Nanobody mutations against dynein light chain

The target is dynein light chain from Echinostomatoidea: MDETSAVVQGCTMSDEMLEDAVFTAAEAMEKFEQNRDVATYIKREFDRKHSETWHCIVGRDYGSFISHEAEHFVDFKSGDRAVLLYRTC

The starting nanobody, numbered sequentially like the target, is: QVQLVESGGGLVQPGGSLRLSCAASGFLLSAYRSSWVRQAPGEGFEWVSSIDRDGSTKDGDSAKGRFTTSRDDAKNTLYLQMSNLQPEDTGVYYCATLYYKPNYLRVISWGQGTQVTVSS

Computed backbone of the complex, before any changes:
Amino acid sequence: MDETSAVVQGCTMSDEMLEDAVFTAAEAMEKFEQNRDVATYIKREFDRKHSETWHCIVGRDYGSFISHEAEHFVDFKSGDRAVLLYRTC
Amino acid sequence: QVQLVESGGGLVQPGGSLRLSCAASGFLLSAYRSSWVRQAPGEGFEWVSSIDRDGSTKDGDSAKGRFTTSRDDAKNTLYLQMSNLQPEDTGVYYCATLYYKPNYLRVISWGQGTQVTVSS
Repeated sequence: MDETSAVVQGCTMSDEMLEDAVFTAAEAMEKFEQNRDVATYIKREFDRKHSETWHCIVGRDYGSFISHEAEHFVDFKSGDRAVLLYRTC
Repeated sequence: QVQLVESGGGLVQPGGSLRLSCAASGFLLSAYRSSWVRQAPGEGFEWVSSIDRDGSTKDGDSAKGRFTTSRDDAKNTLYLQMSNLQPEDTGVYYCATLYYKPNYLRVISWGQGTQVTVSS
């Protein structure tokens, strides 16, 4: 898979917010080795930019089912890692 | 294979101008939405502007009417004309395109970026 691309698995957020999520994840993965640190960085950046409260999961093989605020959800693959990012009130 | 290559960055003095280019191959830019995104040193990513399939543009707050995004369909190239540049505009500028591969696979791709430095 191309290092300069992300494959969207599911998304209800705007195109601008989606781009922000994908680029934020790419930055986090350059800065940190551990998936927990990557997820922490993404969550904190989204809380700062887009208002609380965001949640983020980063991993390679997991199932998930979550409830989220309308239009505040994305699930994408960046390389071999999946990123789940969503907001709750 | 989709490829996006940014160019046109460089060192410029405050108040100066630069024109960034993003050459696309493997798809037609006119068929999809494209954006300019930037990252300042030590900062997160910031959306700068976007251009839709019909050529209409939408700018982020930081551009403040100083930047103009355009597309040359004959050259399959996206442009960002920047004017009245200030030190806070320093960073790496990326172009990104949201497109579809076969089987409705939705993909975002971006280039390696081009460095813009605004300093006296």

All structures here are computed, and whether a mutation strengthens, weakens or maintains binding is predicted rather than measured.

1. We begin with S35→K + R106→I in the binder. S35, in CDR1, hydrogen-bonds to target E19; R106, in CDR3, pairs backbones with target V8 and forms a salt bridge to D15. The candidate is predicted to bind more weakly. The pose shifts, K35 finds no steady partner, and I106 pairs with target A6 instead. Losing either polar side-chain contact could be responsible.

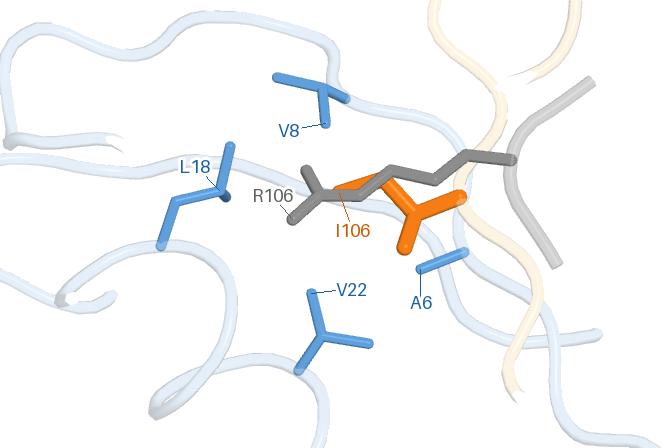
R106→I near target A6, V8 and L18, with the old binder overlaid on the new pose; old side chains are gray, new ones orange and target residues blue. The close-ups each come from a single predicted structure, whose polar contacts are dashed; the discussion ignores those that don't recur across predictions.

2. Next comes R106→P alone, at the residue touching target V8 and D15. It outperforms the starting design in silico and becomes the current lead. Proline gives up the salt bridge but keeps the backbone bond and packing with V8, perhaps helping by stiffening the loop.

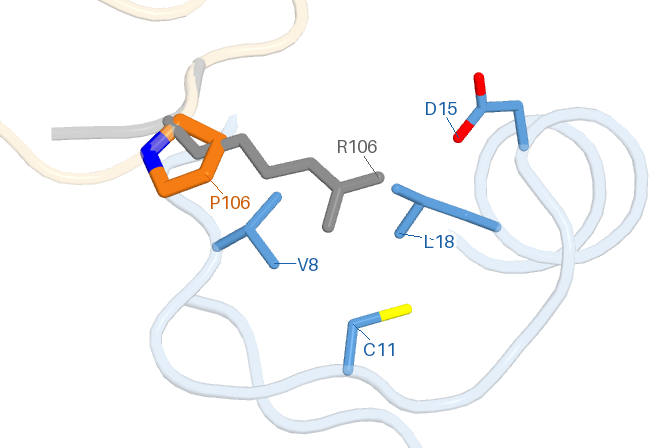
R106→P beside target V8, C11, D15 and L18.

3. In CDR3 we try Y99→I + K101→E + P106→R. Only P106 has a steady contact, with target V8. Predicted binding is about the same, so the current lead stays. I99 and E101 make no steady contact either, while R106 holds V8 without regaining its salt bridge.

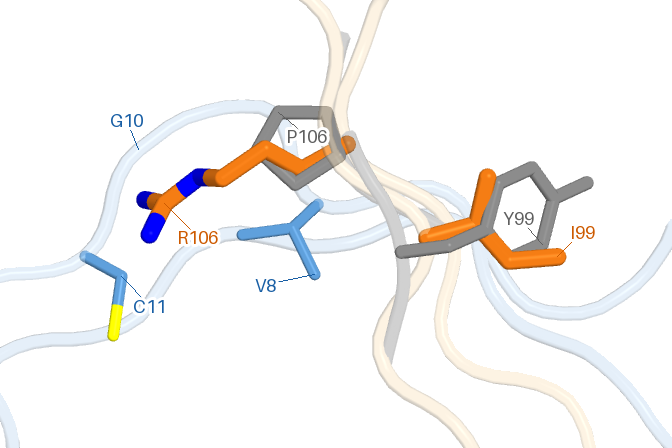
P106→R and Y99→I with target V8, G10 and C11.

4. A96→M enlarges a CDR3 residue resting against F23 on the target's helix. The mutation is predicted to destabilize the complex. Methionine reaches target E19 as well, but binder L98 loses target D15, suggesting that the extra bulk displaces its neighbours.

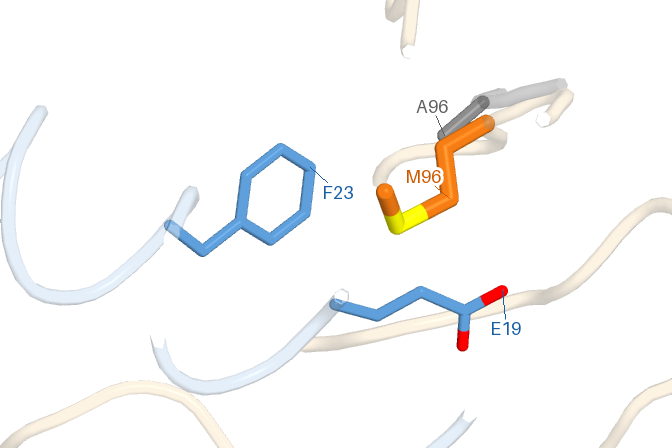
A96→M beside target E19 and F23.

5. L105→E puts a charge in CDR3 where leucine lies against V7 on the target's strand. The prediction hardly moves, and we keep leucine. Glutamate still touches V7, probably through its carbon stem, leaving the charge free to face solvent.

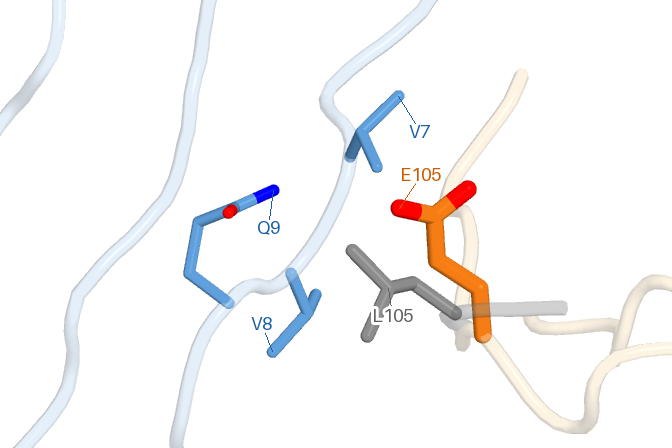
L105→E beside target V7, V8 and Q9.

6. S35→D replaces the serine hydrogen-bonded to target E19. This candidate underperforms in silico. The pose shifts, D35 lands against target F23, and binder R33 loses its salt bridge to E19. Repulsion between the two carboxylates is a likely cause.

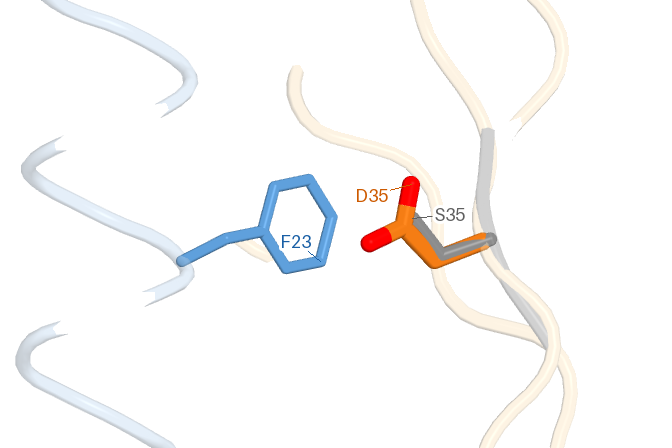
S35→D near target F23, with the old binder overlaid on the new pose.

7. Now take L98→E + L105→V + I108→L, all in CDR3. L98 touches target D15 and L18, L105 touches V7, and I108 bonds to the A6 backbone while nestling against L18 and V22. Predicted binding is far weaker, and no reliable pose emerges. An acid near D15 is one suspect and altered packing at 108 another, but we cannot separate them.

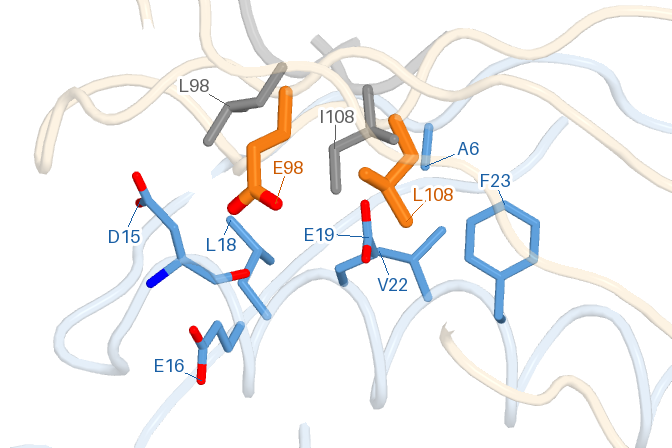
I108→L and L98→E overlaid on the earlier pose, near target A6, D15, L18, E19 and V22.

8. With P106→S, we again vary the residue paired with target V8. The candidate performs about as well in silico, and proline stays. Serine loses the packing but retains the backbone bond, which may matter more here than proline's rigidity.

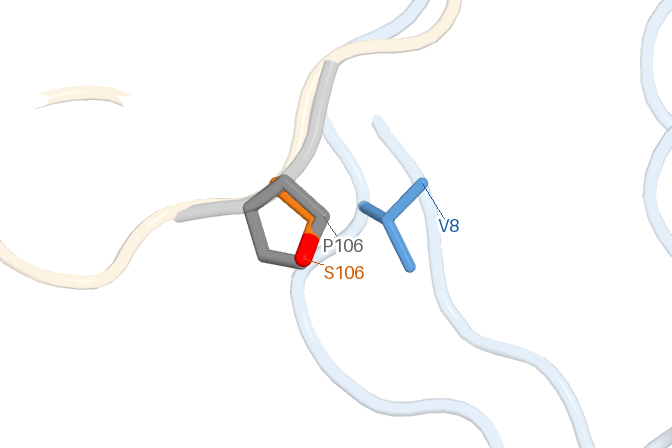
P106→S beside target V8.

9. L98→Y + K101→N changes the leucine touching target D15 and L18, and a lysine with no steady partner. The pair is predicted to stabilize the complex and gives us a new current lead. Y98 hydrogen-bonds to target E19 and the D15 backbone, while N101 stays unengaged. A donor plausibly suits this acidic patch, though tyrosine's contribution is not isolated.

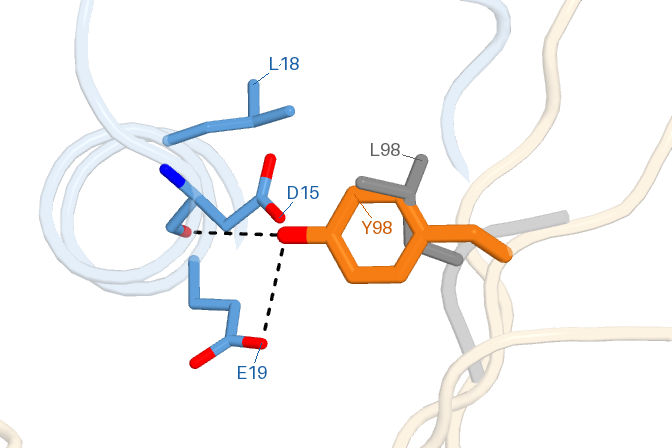
L98→Y beside target D15, L18 and E19.

10. In S35→N + S109→T, the first serine bonds to target E19 and the second, in CDR3, only grazes target T4 and S5. The candidate is predicted to bind much more weakly. Yet N35 keeps the E19 bond and T109 adds one to the T4 backbone. Some framework contacts rearrange, but nothing clearly explains so large a drop.

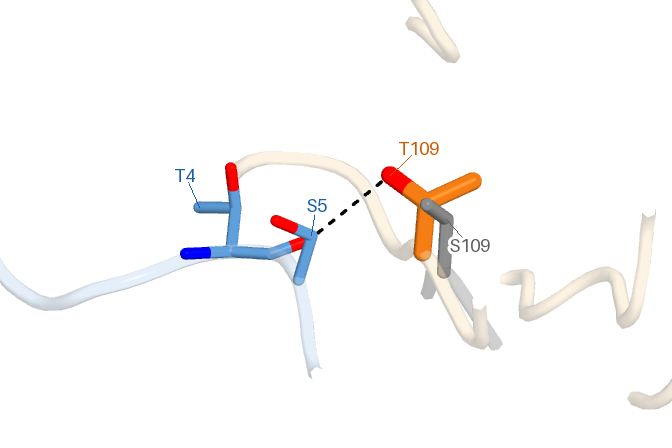
S109→T beside target T4 and S5.

11. We try P106→R by itself, where proline holds the backbone of target V8. It underperforms badly in silico, with no dependable pose. Arginine was tolerated alongside binder L98, so it may conflict with the bulkier Y98 near target D15.

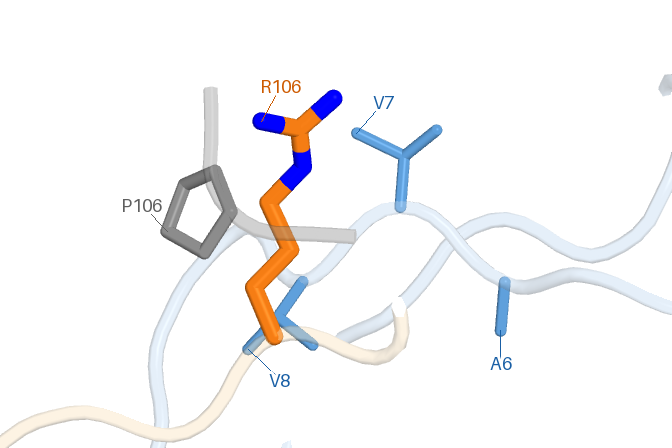
P106→R overlaid on the earlier pose, near target A6, V7 and V8.

12. Y32→Q alters a CDR1 residue with no steady target contact. The prediction is weaker binding. Glutamine makes no steady contact either, but binder Y98 loses its packing against target D15, so the effect may be indirect, through loop shape.

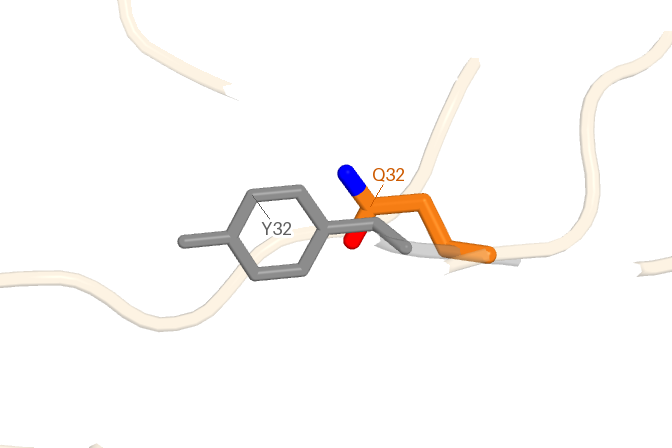
Y32→Q, with no target residue close enough to draw.

13. Now we combine Y32→Q + Y98→H + P106→R. Y32 has no steady partner, Y98 bonds to target D15 and E19, and P106 pairs with target V8. This candidate is predicted to bind more tightly and becomes the current lead. H98 keeps the E19 hydrogen bond, while R106 holds V8 and recovers the D15 salt bridge. The other two mutations each hurt alone, so the smaller histidine may make room for arginine.

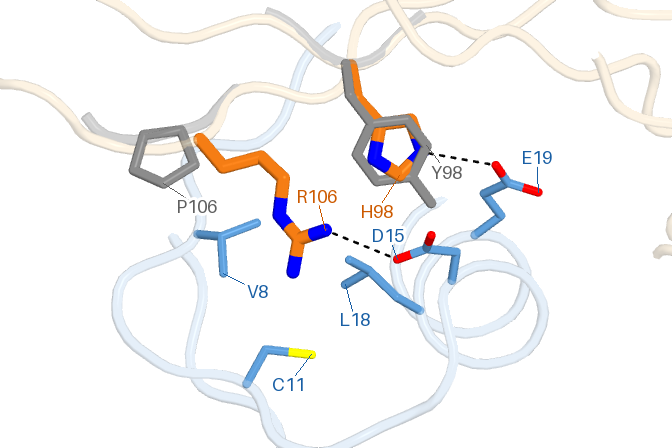
Y98→H and P106→R with target V8, D15, L18 and E19.

14. L105→M revisits the leucine against target V7. Predicted binding is essentially unchanged, and the current lead stands. Methionine makes the same contact, consistent with a site that needs no exact shape.

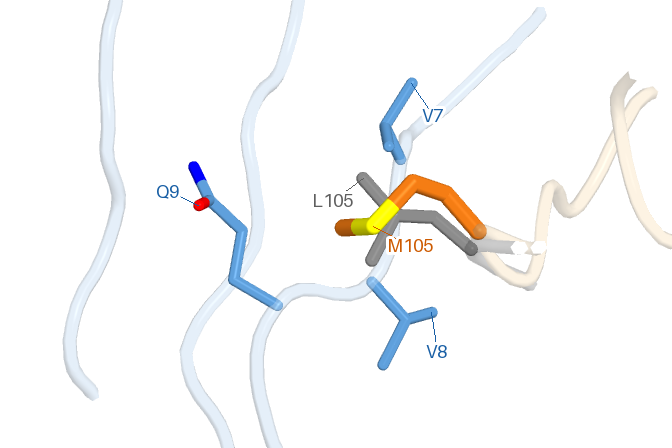
L105→M beside target V7, V8 and Q9.

15. Consider A31→V + Q32→Y + H98→L. Neither CDR1 residue steadily touches the target, whereas H98 lies against target D15 and bonds to E19. The complex is predicted to be strongly destabilized, and no trustworthy pose results. Leucine cannot make that bond, but the starting design docked with both Y32 and L98, so V31 or the wider context probably matters too.

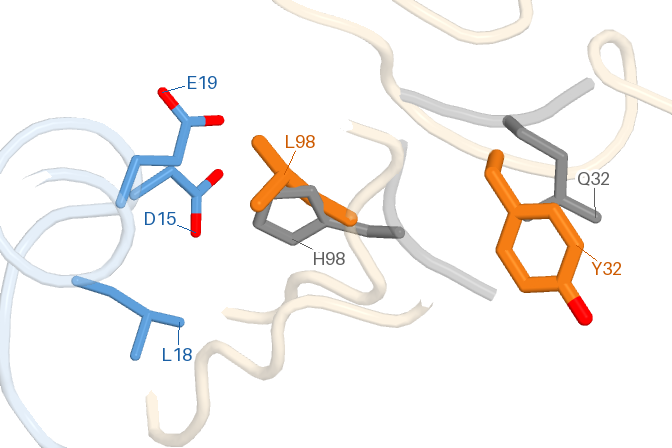
H98→L and Q32→Y overlaid on the earlier pose, near target D15, L18 and E19.

16. I108→D changes the residue that bonds to the target's A6 backbone and sits among V8, L18 and V22. This candidate falls far behind in silico and has no convincing pose. Burying a charge in that hydrophobic pocket is probably too costly.

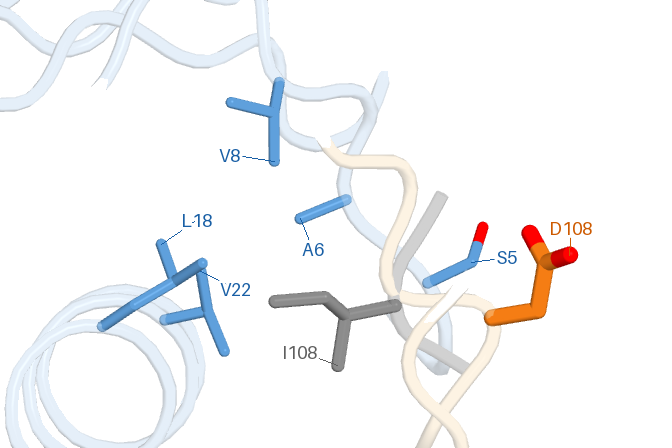
I108→D overlaid on the earlier pose, near target A6, V8, L18 and V22.

17. A96→K + R106→L replaces the alanine against target F23 and the arginine holding target V8 and D15. Much weaker binding is predicted. The pose shifts: K96 still touches F23, but L106 pairs with target A6 and lies against L18, E19 and V22. Like isoleucine earlier, leucine may draw the strand out of register, and lysine may crowd F23.

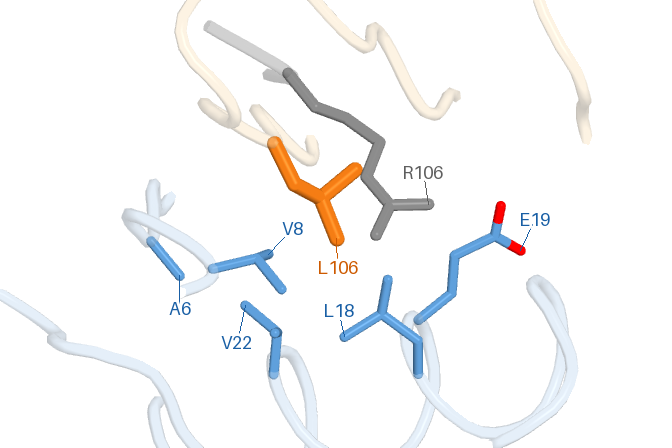
R106→L near target A6, L18, E19 and V22, with the old binder overlaid on the new pose.

18. L105→N places a small polar group where leucine meets target V7. The candidate roughly matches the current lead in silico and is not retained. Asparagine still touches V7, again suggesting a permissive position.

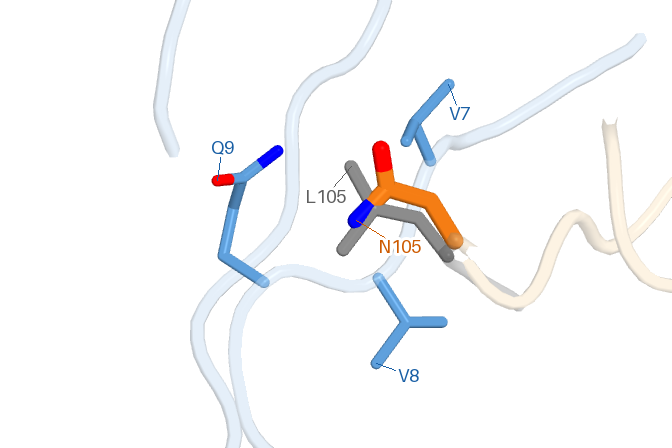
L105→N beside target V7, V8 and Q9.

The best design overall is candidate 13, which carries Y32→Q + L98→H + K101→N relative to the start and is predicted to bind far more tightly: QVQLVESGGGLVQPGGSLRLSCAASGFLLSAQRSSWVRQAPGEGFEWVSSIDRDGSTKDGDSAKGRFTTSRDDAKNTLYLQMSNLQPEDTGVYYCATHYYNPNYLRVISWGQGTQVTVSS

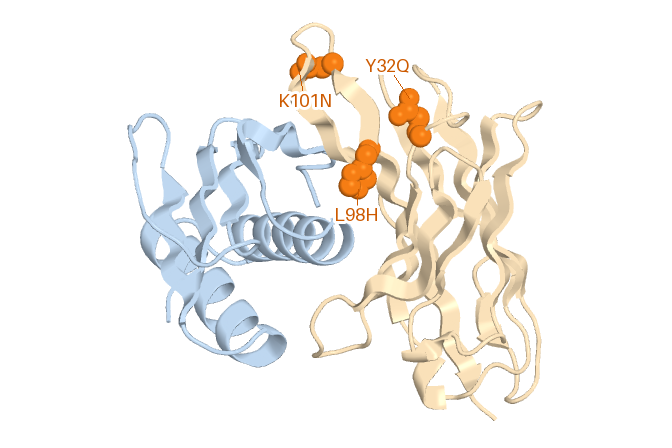
The final complex, with the target pale blue, the binder pale orange and side chains that differ from the start as orange spheres.

So what does this target want? The predictions favor a binder that pairs backbones with its N-terminal segment, using positions 106, 108 and W110 against target V8, A6 and T4. They favor hydrophobic cover for the neighbouring helix: I108 against target L18 and V22, and a small A96 with framework V37, F45, Y94 and W110 around target F23.

For the acidic patch of target D15, E16 and E19, they favor positive charges and hydrogen-bond donors: binder R33, a small S35, and H98 together with R106 and Q32. Proline or serine also serves at 106 alongside L98, and position 105 accepts varied side chains.

The predictions argue against acids at binder 35 or 108, bulk at 96, and R106 alongside Y98. Leucine or isoleucine at 106 is also suspect, though neither was tested alone. Above all, they favor judging positions 32, 98 and 106 together, since a mutation that hurts alone can belong to the best combination.